The target was a PPC domain-containing protein from Reinekea sp.

Target sequence: QELHYGPVPIAMQSDFLASITGTHDADLYVRFSSSPSTTSYDCRPYNSGSLETCALTAPAGTSSAYVMVRGYSAQASDFELTLTYFPE

Starting nanobody, numbered sequentially: QVQLQESGGGLVQAGGSLRLSCAASGSLDSENPMGWYRQAPGKEREFVAGIVSNGSTSYADSVKGRFTISRDNDTVYLQMNSLKPEDTAVYYCAAHLVIISGGIKELGYWGQGTQVTVSS

Backbone model:
């Protein structure tokens, strides 16, 4: 199951944070400028707990970020995804 | 509701310095990032500097090395050194957070703006 969010309009050269919490195992993927996949991403944390975080800085020329939540129970109601960023 | 209040703007000669402050009039979520944007006459609003909940800071290229952002609780500061006429703009404080949990909740706050004018 994959849930995709984006494009999120972001200011270039600004910080983008994505954090996920919940009661189920779900993996977080973040990619600038296009949707992530299991093999194409800018951040995919490998923490074993229920909290996973991506902390990235958008490169120059970047105006969007995309987030994917993937997992066995990846339904929008099963987790809380928090995006912290500076919009374009 | 939360309101952001900027202060510290004014008129300064090129090469001078100003320090902007932004304070929240209510409780911000501790995860809210805080930052500064600016809008010069006839231009689009642009990102200047930001500080996120983990303490990381980021800056637009046009201000790197001259401006410094810092945060003390719900107050954010922008120290502006070596000011140039092209820094003339209204400066806005902002905080923005999106929460996705079955639905999308966006928590966005903007200040009213403070004028910075840099004379040549």
């Amino acid at each position: 199951q994959e849930l995709h969010y984006g494009p999120v309009p972001i200011a270039m050269q600004s910080d983008f944070l994505a954090s996920i919490t919940g009661t189920h195992d779900a993996d977080l993927y973040v990619r600038f400028s296009s949707s992530p996949s299991t093999t194409s991403y800018d951040c995919r944390p490998y923490n074993s707990g229920s909290l996973e975080t991506c902390a990235l800085t958008a490169p120059a020329g970047t105006s969007s970020a995309y987030v994917m939540v993937r997992g066995y129970s990846a339904q929008a109601s099963d987790f809380e995804l928090t995006l912290t960023y500076f919009p374009e | 509701q939360v309101q952001l209040q900027e202060s510290g703007g004014g008129l300064v000669q090129a090469g001078g310095s100003l320090r902007l402050s932004c304070a929240a009039s209510g409780s911000l979520d501790s995860e809210n990032p805080m930052g500064w944007y600016r809008q010069a006459p006839g231009k689009e609003r642009e990102f200047v500097a930001g500080i996120v909940s983990n303490g990381s800071t980021s800056y637009a290229d046009s201000v790197k090395g001259r401006f410094t952002i810092s945060r003390d609780n719900d107050t954010v500061y922008l120290q502006m050194n070596s000011l140039k006429p092209e820094d003339t703009a209204v400066y806005y404080c902002a905080a923005h957070l999106v929460i996705i949990s079955g639905g999308i909740k966006e928590l966005g706050y903007w200040g009213q703006g403070t004028q910075v004018t840099v004379s040549s």

All structures and binding outcomes were computed, and none was measured.

## Variant 1

Against the target, the p.Pro33Ser/p.Val52Ile form was predicted to perform far better than the starting design. In CDR1, Pro33 had rested against target Thr84 and Phe86; serine kept the Phe86 contact and hydrogen-bonded to the Tyr85 backbone. In CDR2, the larger Ile52 retained valine's contacts with target Asp15, Leu17 and Phe86 and also reached Thr84. Either change could have helped, and both were carried forward.

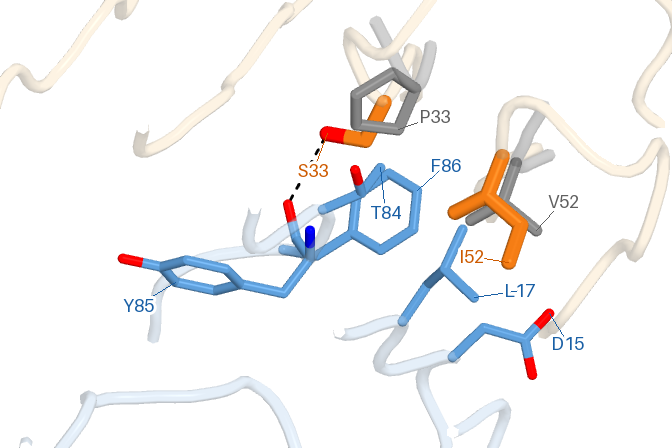
Mutations p.Pro33Ser/p.Val52Ile near target Asp15, Leu17 and Thr84 to Phe86, with old side chains gray, new ones orange and target residues blue. Dashes in these pictures mark polar contacts in a single prediction; a bond that most other predictions lack is treated as absent in the text.

## Variant 2

Introducing p.Asn54Ser/p.Ser58Val gave much looser predicted binding, and the complex could not be modelled reliably. In CDR2, Asn54 had only grazed target Ala55, whereas Ser58 had lain against Ser14 and hydrogen-bonded to the Asp15 backbone. Valine lacks a hydroxyl, a plausible but unisolated cause.

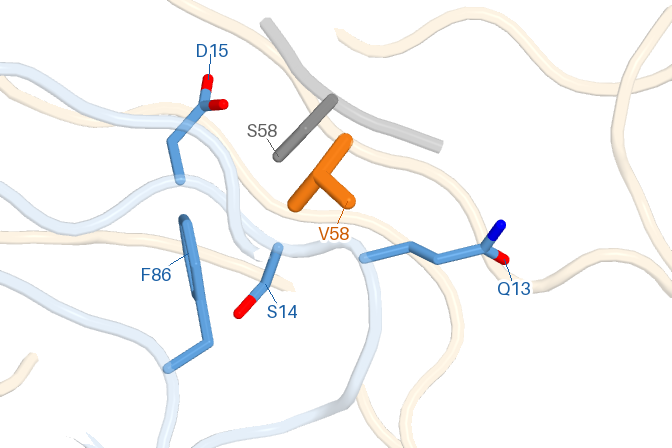
Mutation p.Ser58Val near target Gln13, Ser14 and Asp15.

## Variant 3

By prediction, p.Gly35Arg left the binder holding the target far less tightly. Gly35, in CDR1, had skimmed target Phe86. Arginine bonded to the target's Tyr85 backbone and met Pro87, but binder Ser33 lost Phe86, and Glu31 and Tyr37 lost hydrogen bonds to Thr84 and Pro87, respectively. Its bulk apparently displaced its neighbours.

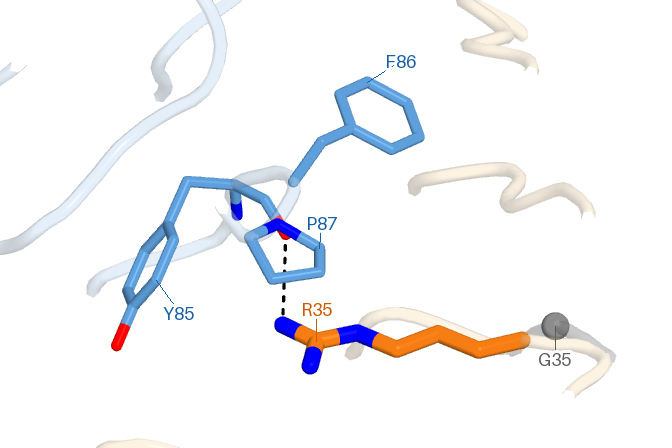
Mutation p.Gly35Arg near target Tyr85, Phe86 and Pro87, with the old binder laid onto the new pose.

## Variant 4

With p.Ile51Lys/p.Ser58Gly/p.Ser101Tyr, computed binding went down sharply. Binder position 51 remained marginal, while Gly58 gave up serine's contacts with target Ser14 and Asp15, although binder Thr57 picked up a bond to Asp15. In CDR3, Tyr101 leaned on target Phe79 and Glu80 but lacked serine's bond to the Phe79 backbone, and binder Gly102 lost its backbone bond with Ala76. Damage in both loops may have contributed.

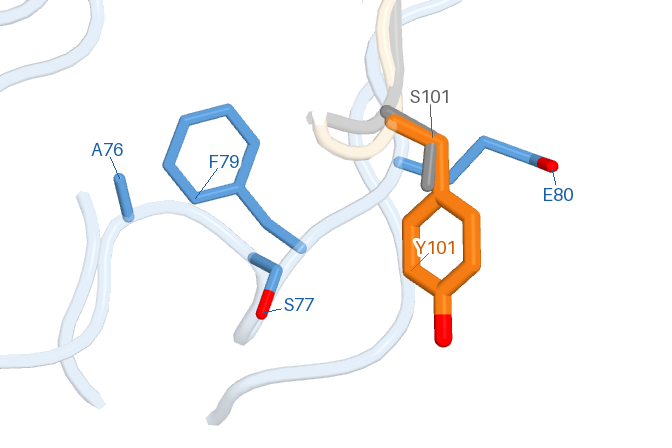
Mutation p.Ser101Tyr near target Phe79 and Glu80.

## Variant 5

Relative to the best design so far, p.Tyr59Arg/p.Gly102Lys did not appreciably alter the predicted association. Arg59, like tyrosine, only brushed target Gln13. Lys102 lost glycine's backbone bond with target Ala76, suggesting that this bond was dispensable or its loss was offset. Neither mutation was kept.

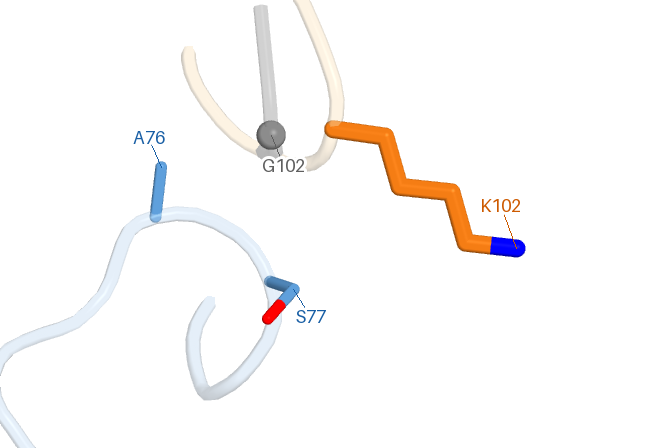
Mutation p.Gly102Lys near target Ala76 and Ser77.

## Variant 6

Modelling suggested that, upon p.Asn54Asp/p.Ile100Leu/p.Ser101Asp, the binder lost much of its affinity. Position 54 stayed peripheral, and Leu100 preserved isoleucine's contacts with target Tyr5 and Leu81 while adding Leu83. Asp101, however, forfeited the bond to target Phe79 and placed a negative charge beside Glu80, making repulsion a likely contributor.

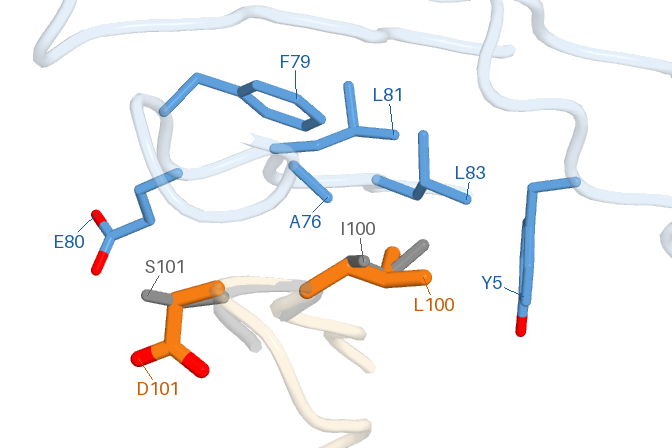
Mutations p.Ile100Leu/p.Ser101Asp near target Tyr5, Glu80, Leu81 and Leu83.

## Variant 7

The p.Leu97Asp form performed worse in prediction than the best design so far. Leu97, in CDR3, had covered target Thr82; aspartate merely grazed Leu83, and binder Glu31 lost its bond to Thr84. A short, charged side chain was probably a poor substitute for nonpolar cover on this strand.

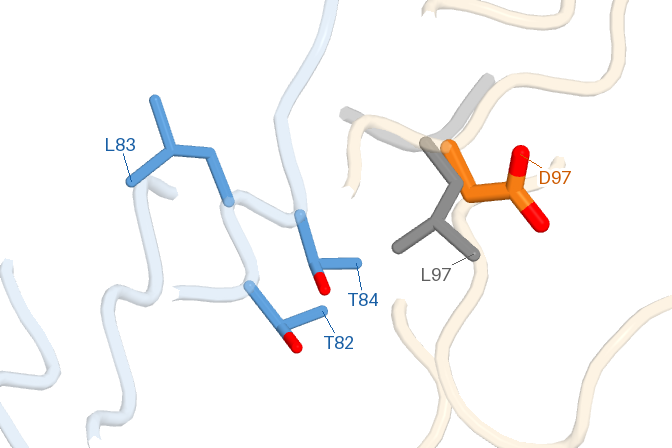
Mutation p.Leu97Asp near target Thr82, Leu83 and Thr84.

## Variant 8

Introducing p.Ser58Gln/p.Ser101Met loosened predicted binding greatly and left no trustworthy model of the complex. The binder's two serines had bonded to the target backbone at Asp15 and Phe79, respectively. Longer side chains may not have suited such close approaches.

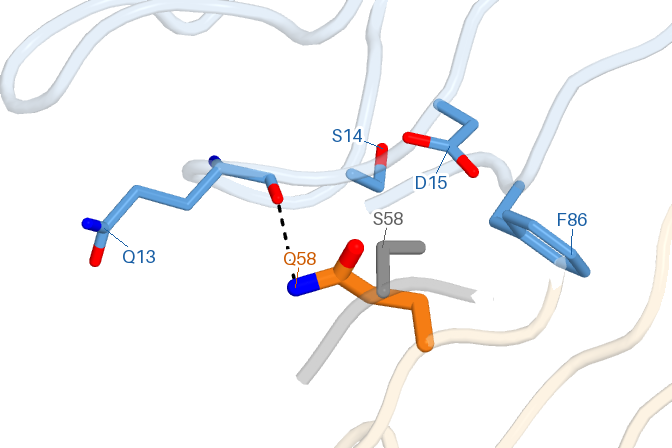
Mutation p.Ser58Gln near target Gln13, Ser14 and Asp15.

## Variant 9

After p.Ile99Phe/p.Ile100Leu, the binder was expected to hold the target less tightly. Ile99 had rested on target Glu80, which phenylalanine only skimmed. Leu100 kept the backbone bond with target Leu81 but exchanged side-chain contacts with Tyr5 and Leu81 for Leu83. The β-branched isoleucines may have better supported the extended shape of CDR3 along the target strand.

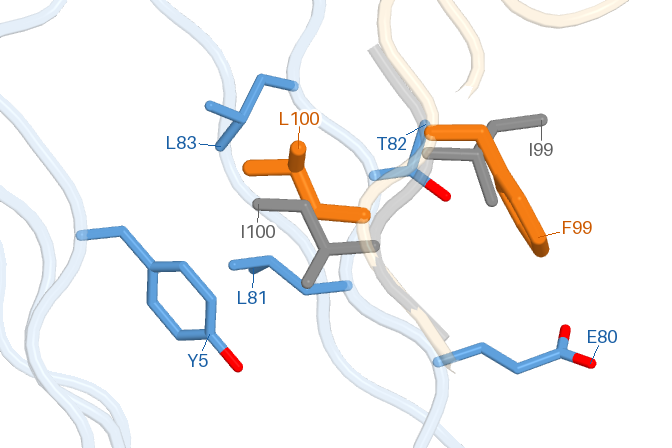
Mutations p.Ile99Phe/p.Ile100Leu near target Tyr5 and Glu80 to Leu83.

## Variant 10

With p.Glu31Leu, predicted binding went up. Both residues lay against target Thr82 and bonded to Thr84 through their own backbone, so the contacts alone did not explain the gain. Leucine may have covered the threonine without the cost of partly burying a charge. The mutation was carried forward.

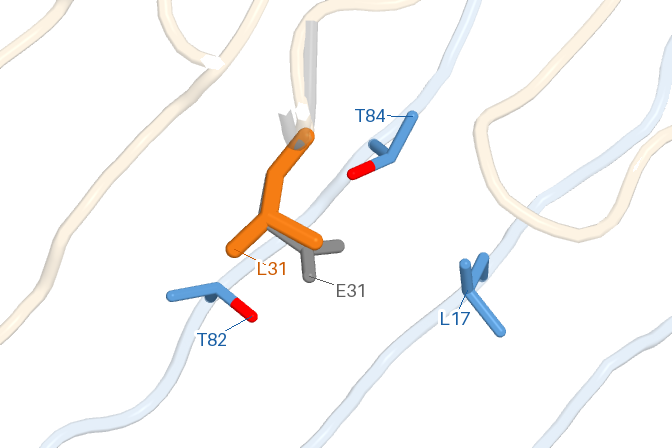
Mutation p.Glu31Leu near target Leu17, Thr82 and Thr84.

## Variant 11

Relative to the best design so far, p.Ser33Pro/p.Ser58Asn/p.His96Asp greatly weakened the modelled association. Pro33 could not make serine's bond to target Tyr85, although Asn58 still bonded to Asp15. In CDR3, His96 had nestled against target Tyr85 and Pro87, whereas aspartate found no stable partner. Binder Leu31 also disengaged, leaving several possible causes.

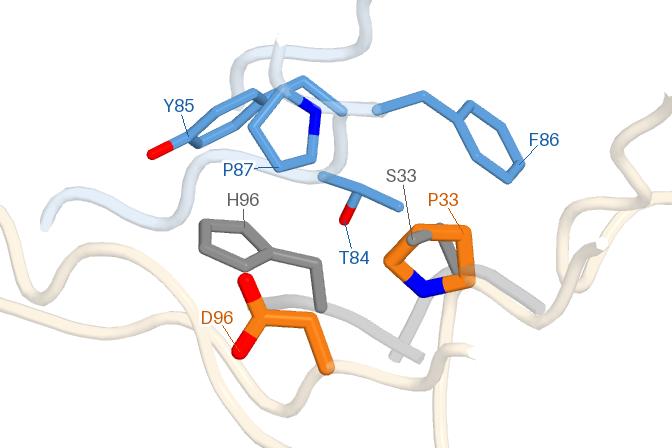
Mutations p.Ser33Pro/p.His96Asp near target Thr84 to Pro87.

## Variant 12

Modelling suggested that, upon p.Lys105Glu, the binder suffered a large loss of affinity. Neither residue at this CDR3 position contacted the target consistently, yet binder Leu31 lost its hold on Thr82 and Thr84. The charge reversal may have acted indirectly, through loop shape or longer-range electrostatics.

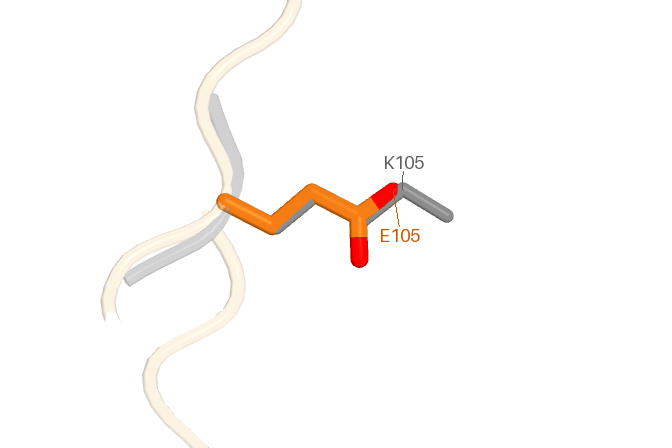
Mutation p.Lys105Glu, with no target residue close enough to be drawn.

## Variant 13

The p.Ser56Asn/p.Gly102Pro form was predicted to perform worse than the best design so far. In CDR2, Asn56 lost serine's hydrogen bond to target Asp15. Pro102, which has no amide hydrogen, traded the backbone bond with target Ala76 for contact with Ala76 and Ser77. Since variant 5 had tolerated losing that bond, the change at 56 or proline's rigidity seemed the likelier cause.

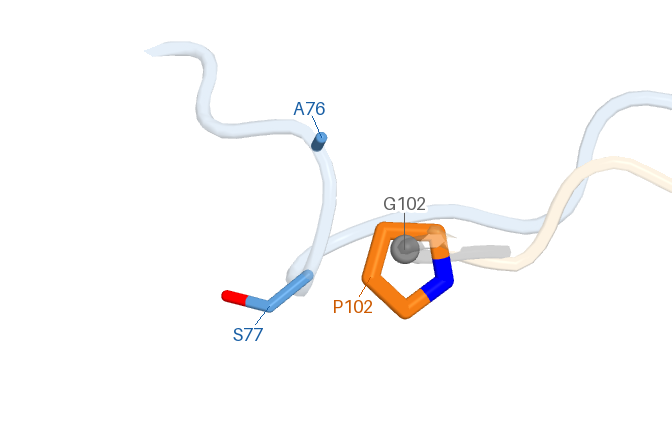
Mutation p.Gly102Pro near target Ala76 and Ser77.

## Variant 14

Introducing p.Leu31Tyr/p.Ser33Tyr produced far looser computed binding. Tyr31 lost leucine's contacts with target Thr82 and Thr84, and Tyr33 kept Phe86 but lost Tyr85. Binder Phe47 also withdrew from Ala11 and Ser14, as did Ile52 from Asp15, suggesting that the rings were too bulky to let the surfaces close.

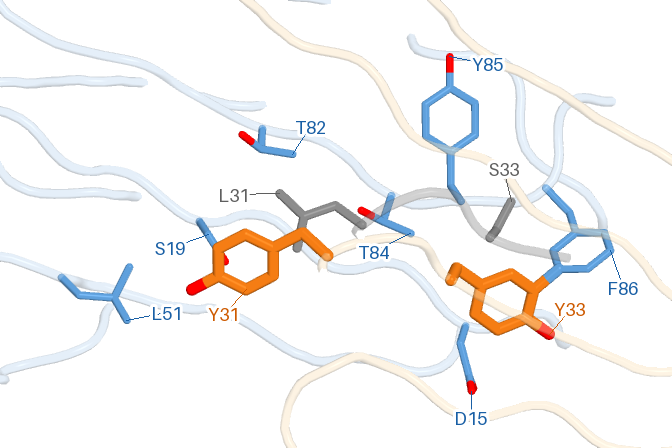
Mutations p.Leu31Tyr/p.Ser33Tyr near target Thr82 and Thr84 to Phe86.

## Variant 15

By prediction, p.Ser33Ala/p.Gly103Ser left the binder attached much less tightly. Ala33 retained target Phe86 but lost Tyr85, and binder Leu31 again disengaged. Position 103 had no lasting target contact in either form, though replacing glycine might have constrained CDR3. The two effects could not be separated.

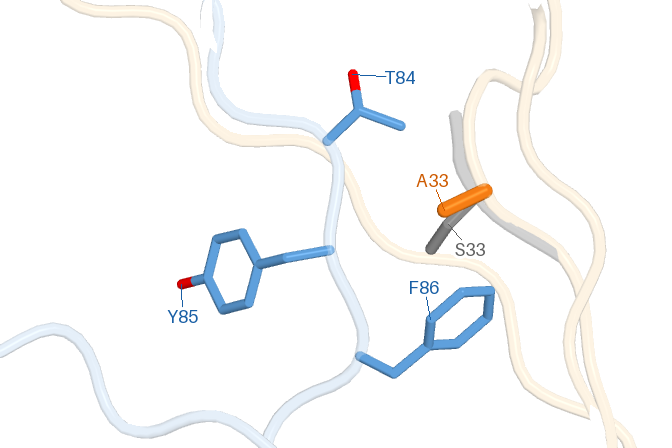
Mutation p.Ser33Ala near target Thr84, Tyr85 and Phe86.

## Variant 16

With p.Ser33Gly, predicted binding went down. Glycine lost serine's contacts with target Tyr85 and Phe86 and only brushed Thr84. Binder His96 gained a backbone bond with Tyr85, but Leu31 came away from Thr82 and Thr84, and Ile52 from Leu17. Some side chain at 33 seemed necessary to seat CDR1.

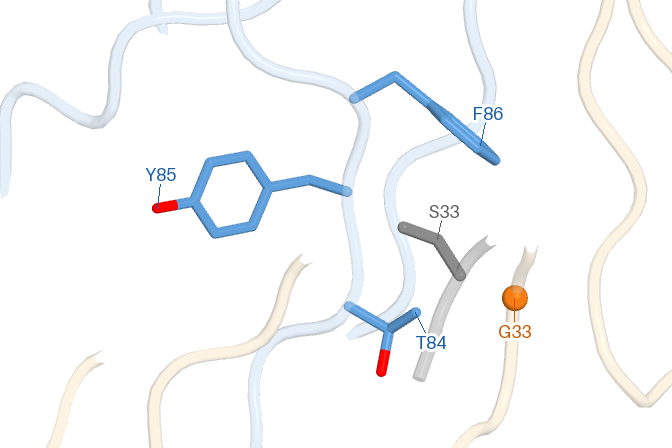
Mutation p.Ser33Gly near target Thr84, Tyr85 and Phe86.

## Variant 17

Relative to the best design so far, p.Ile52Arg/p.Ile100Leu severely weakened the predicted association, and no dependable complex emerged. Ile52 had fitted among target Asp15, Leu17, Thr84 and Phe86, a largely nonpolar patch probably ill suited to a long, charged arginine. Leu100 had allowed a modelled complex in earlier variants but could have contributed.

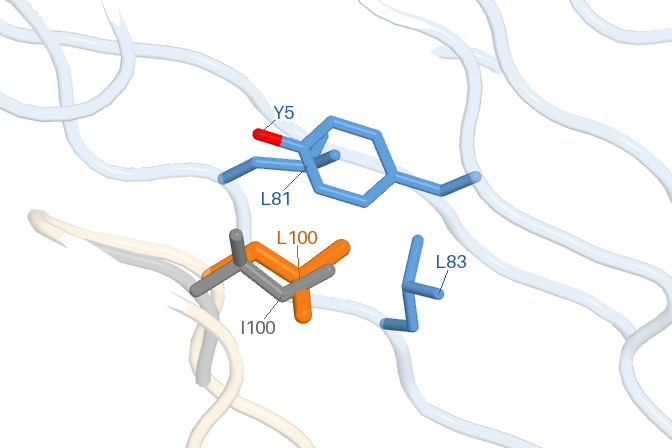
Mutation p.Ile100Leu near target Tyr5, Leu81 and Leu83.

## Variant 18

Modelling suggested that, upon p.Tyr59Asp, the binder lost affinity markedly. Both residues made only glancing contact with target Gln13, so the contacts offered no explanation. Arginine had been tolerated here in variant 5, hinting that negative charge or shortness was responsible.

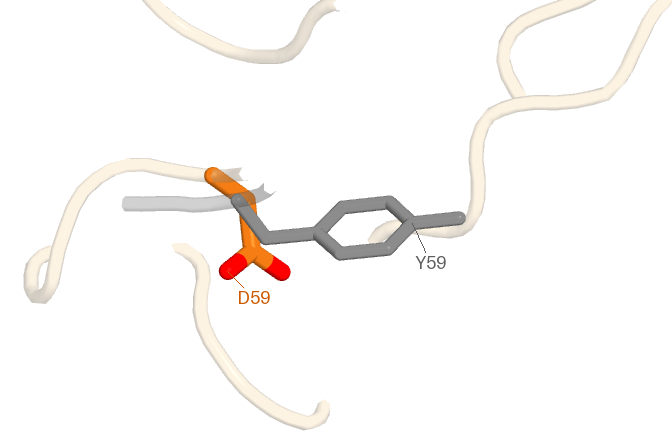
Mutation p.Tyr59Asp, with no target residue close enough to be drawn.

## Variant 19

The p.Asn32Met/p.Ser33Ala/p.Gly108Asp form was predicted to perform better than the best design so far, and was kept. Met32, like asparagine, only grazed target Thr84, and position 108 in CDR3 made no persistent contact. Ala33 lost serine's hydrogen bond but sat against target Thr84, Tyr85 and Phe86, while binder His96 bonded to the Tyr85 backbone and Leu97 reached Thr84. Given variant 15, alanine's value seemed to depend on its context, and no single mutation could be credited.

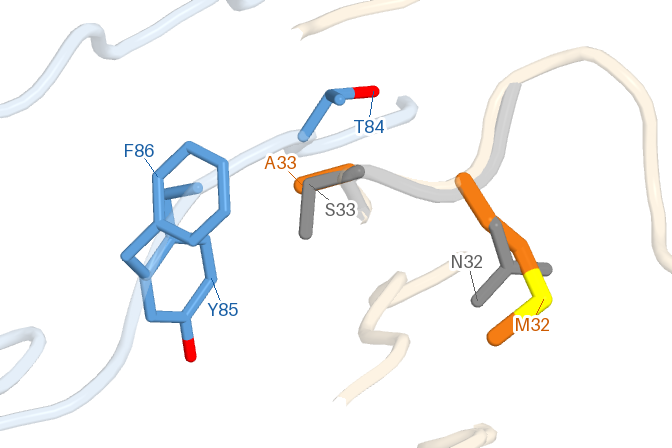
Mutations p.Asn32Met/p.Ser33Ala near target Thr84, Tyr85 and Phe86.

## Final design and target preferences

The best design overall was variant 19, carrying p.Glu31Leu/p.Asn32Met/p.Ser33Ala/p.Val52Ile/p.Gly108Asp. Its interface was modelled with confidence, and its predicted binding far exceeded that of the starting design.

Final sequence: QVQLQESGGGLVQAGGSLRLSCAASGSLDSLMAMGWYRQAPGKEREFVAGIISNGSTSYADSVKGRFTISRDNDTVYLQMNSLKPEDTAVYYCAAHLVIISGGIKELDYWGQGTQVTVSS

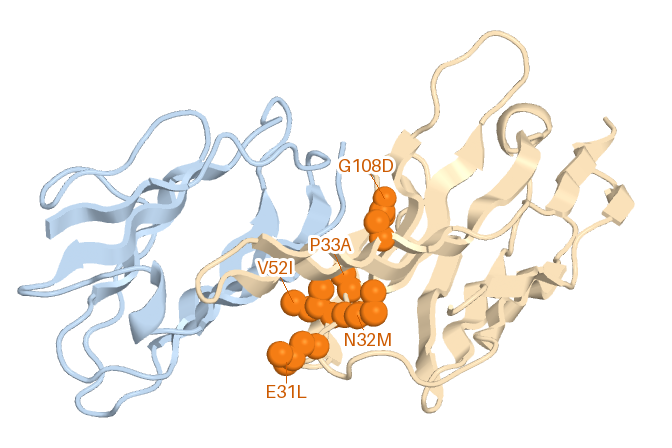
The whole final complex, with the target pale blue, the binder pale orange and side chains that differ from the start as orange spheres.

The predictions favored a binder that followed the target from Glu80 to Pro87 with largely nonpolar side chains. Binder Val98 and Ile100 paired their backbones with target Leu83 and Leu81, flanked by His96, Leu97 and Ile99. They also favored leucine at binder position 31 over target Thr82, serine or, in context, alanine at 33, glycine at 35, and isoleucine at 52 against target Leu17 and Phe86.

Near target Asp15, the preferred designs kept small hydrogen-bonding serines at binder positions 56 and 58, and another at 101 beside Glu80, although these were only ever replaced alongside other mutations. Framework Tyr37, Phe47 and Asp61 engaged target Pro87, Phe86 and Gln13, respectively, and went untested.

Taken singly, arginine at binder position 35, glycine at 33 and acidic residues at 59, 97 or 105 were disfavored in the predictions. Combined mutations also argued against aromatic rings at 31 and 33, arginine at 52, and a negative charge next to target Glu80.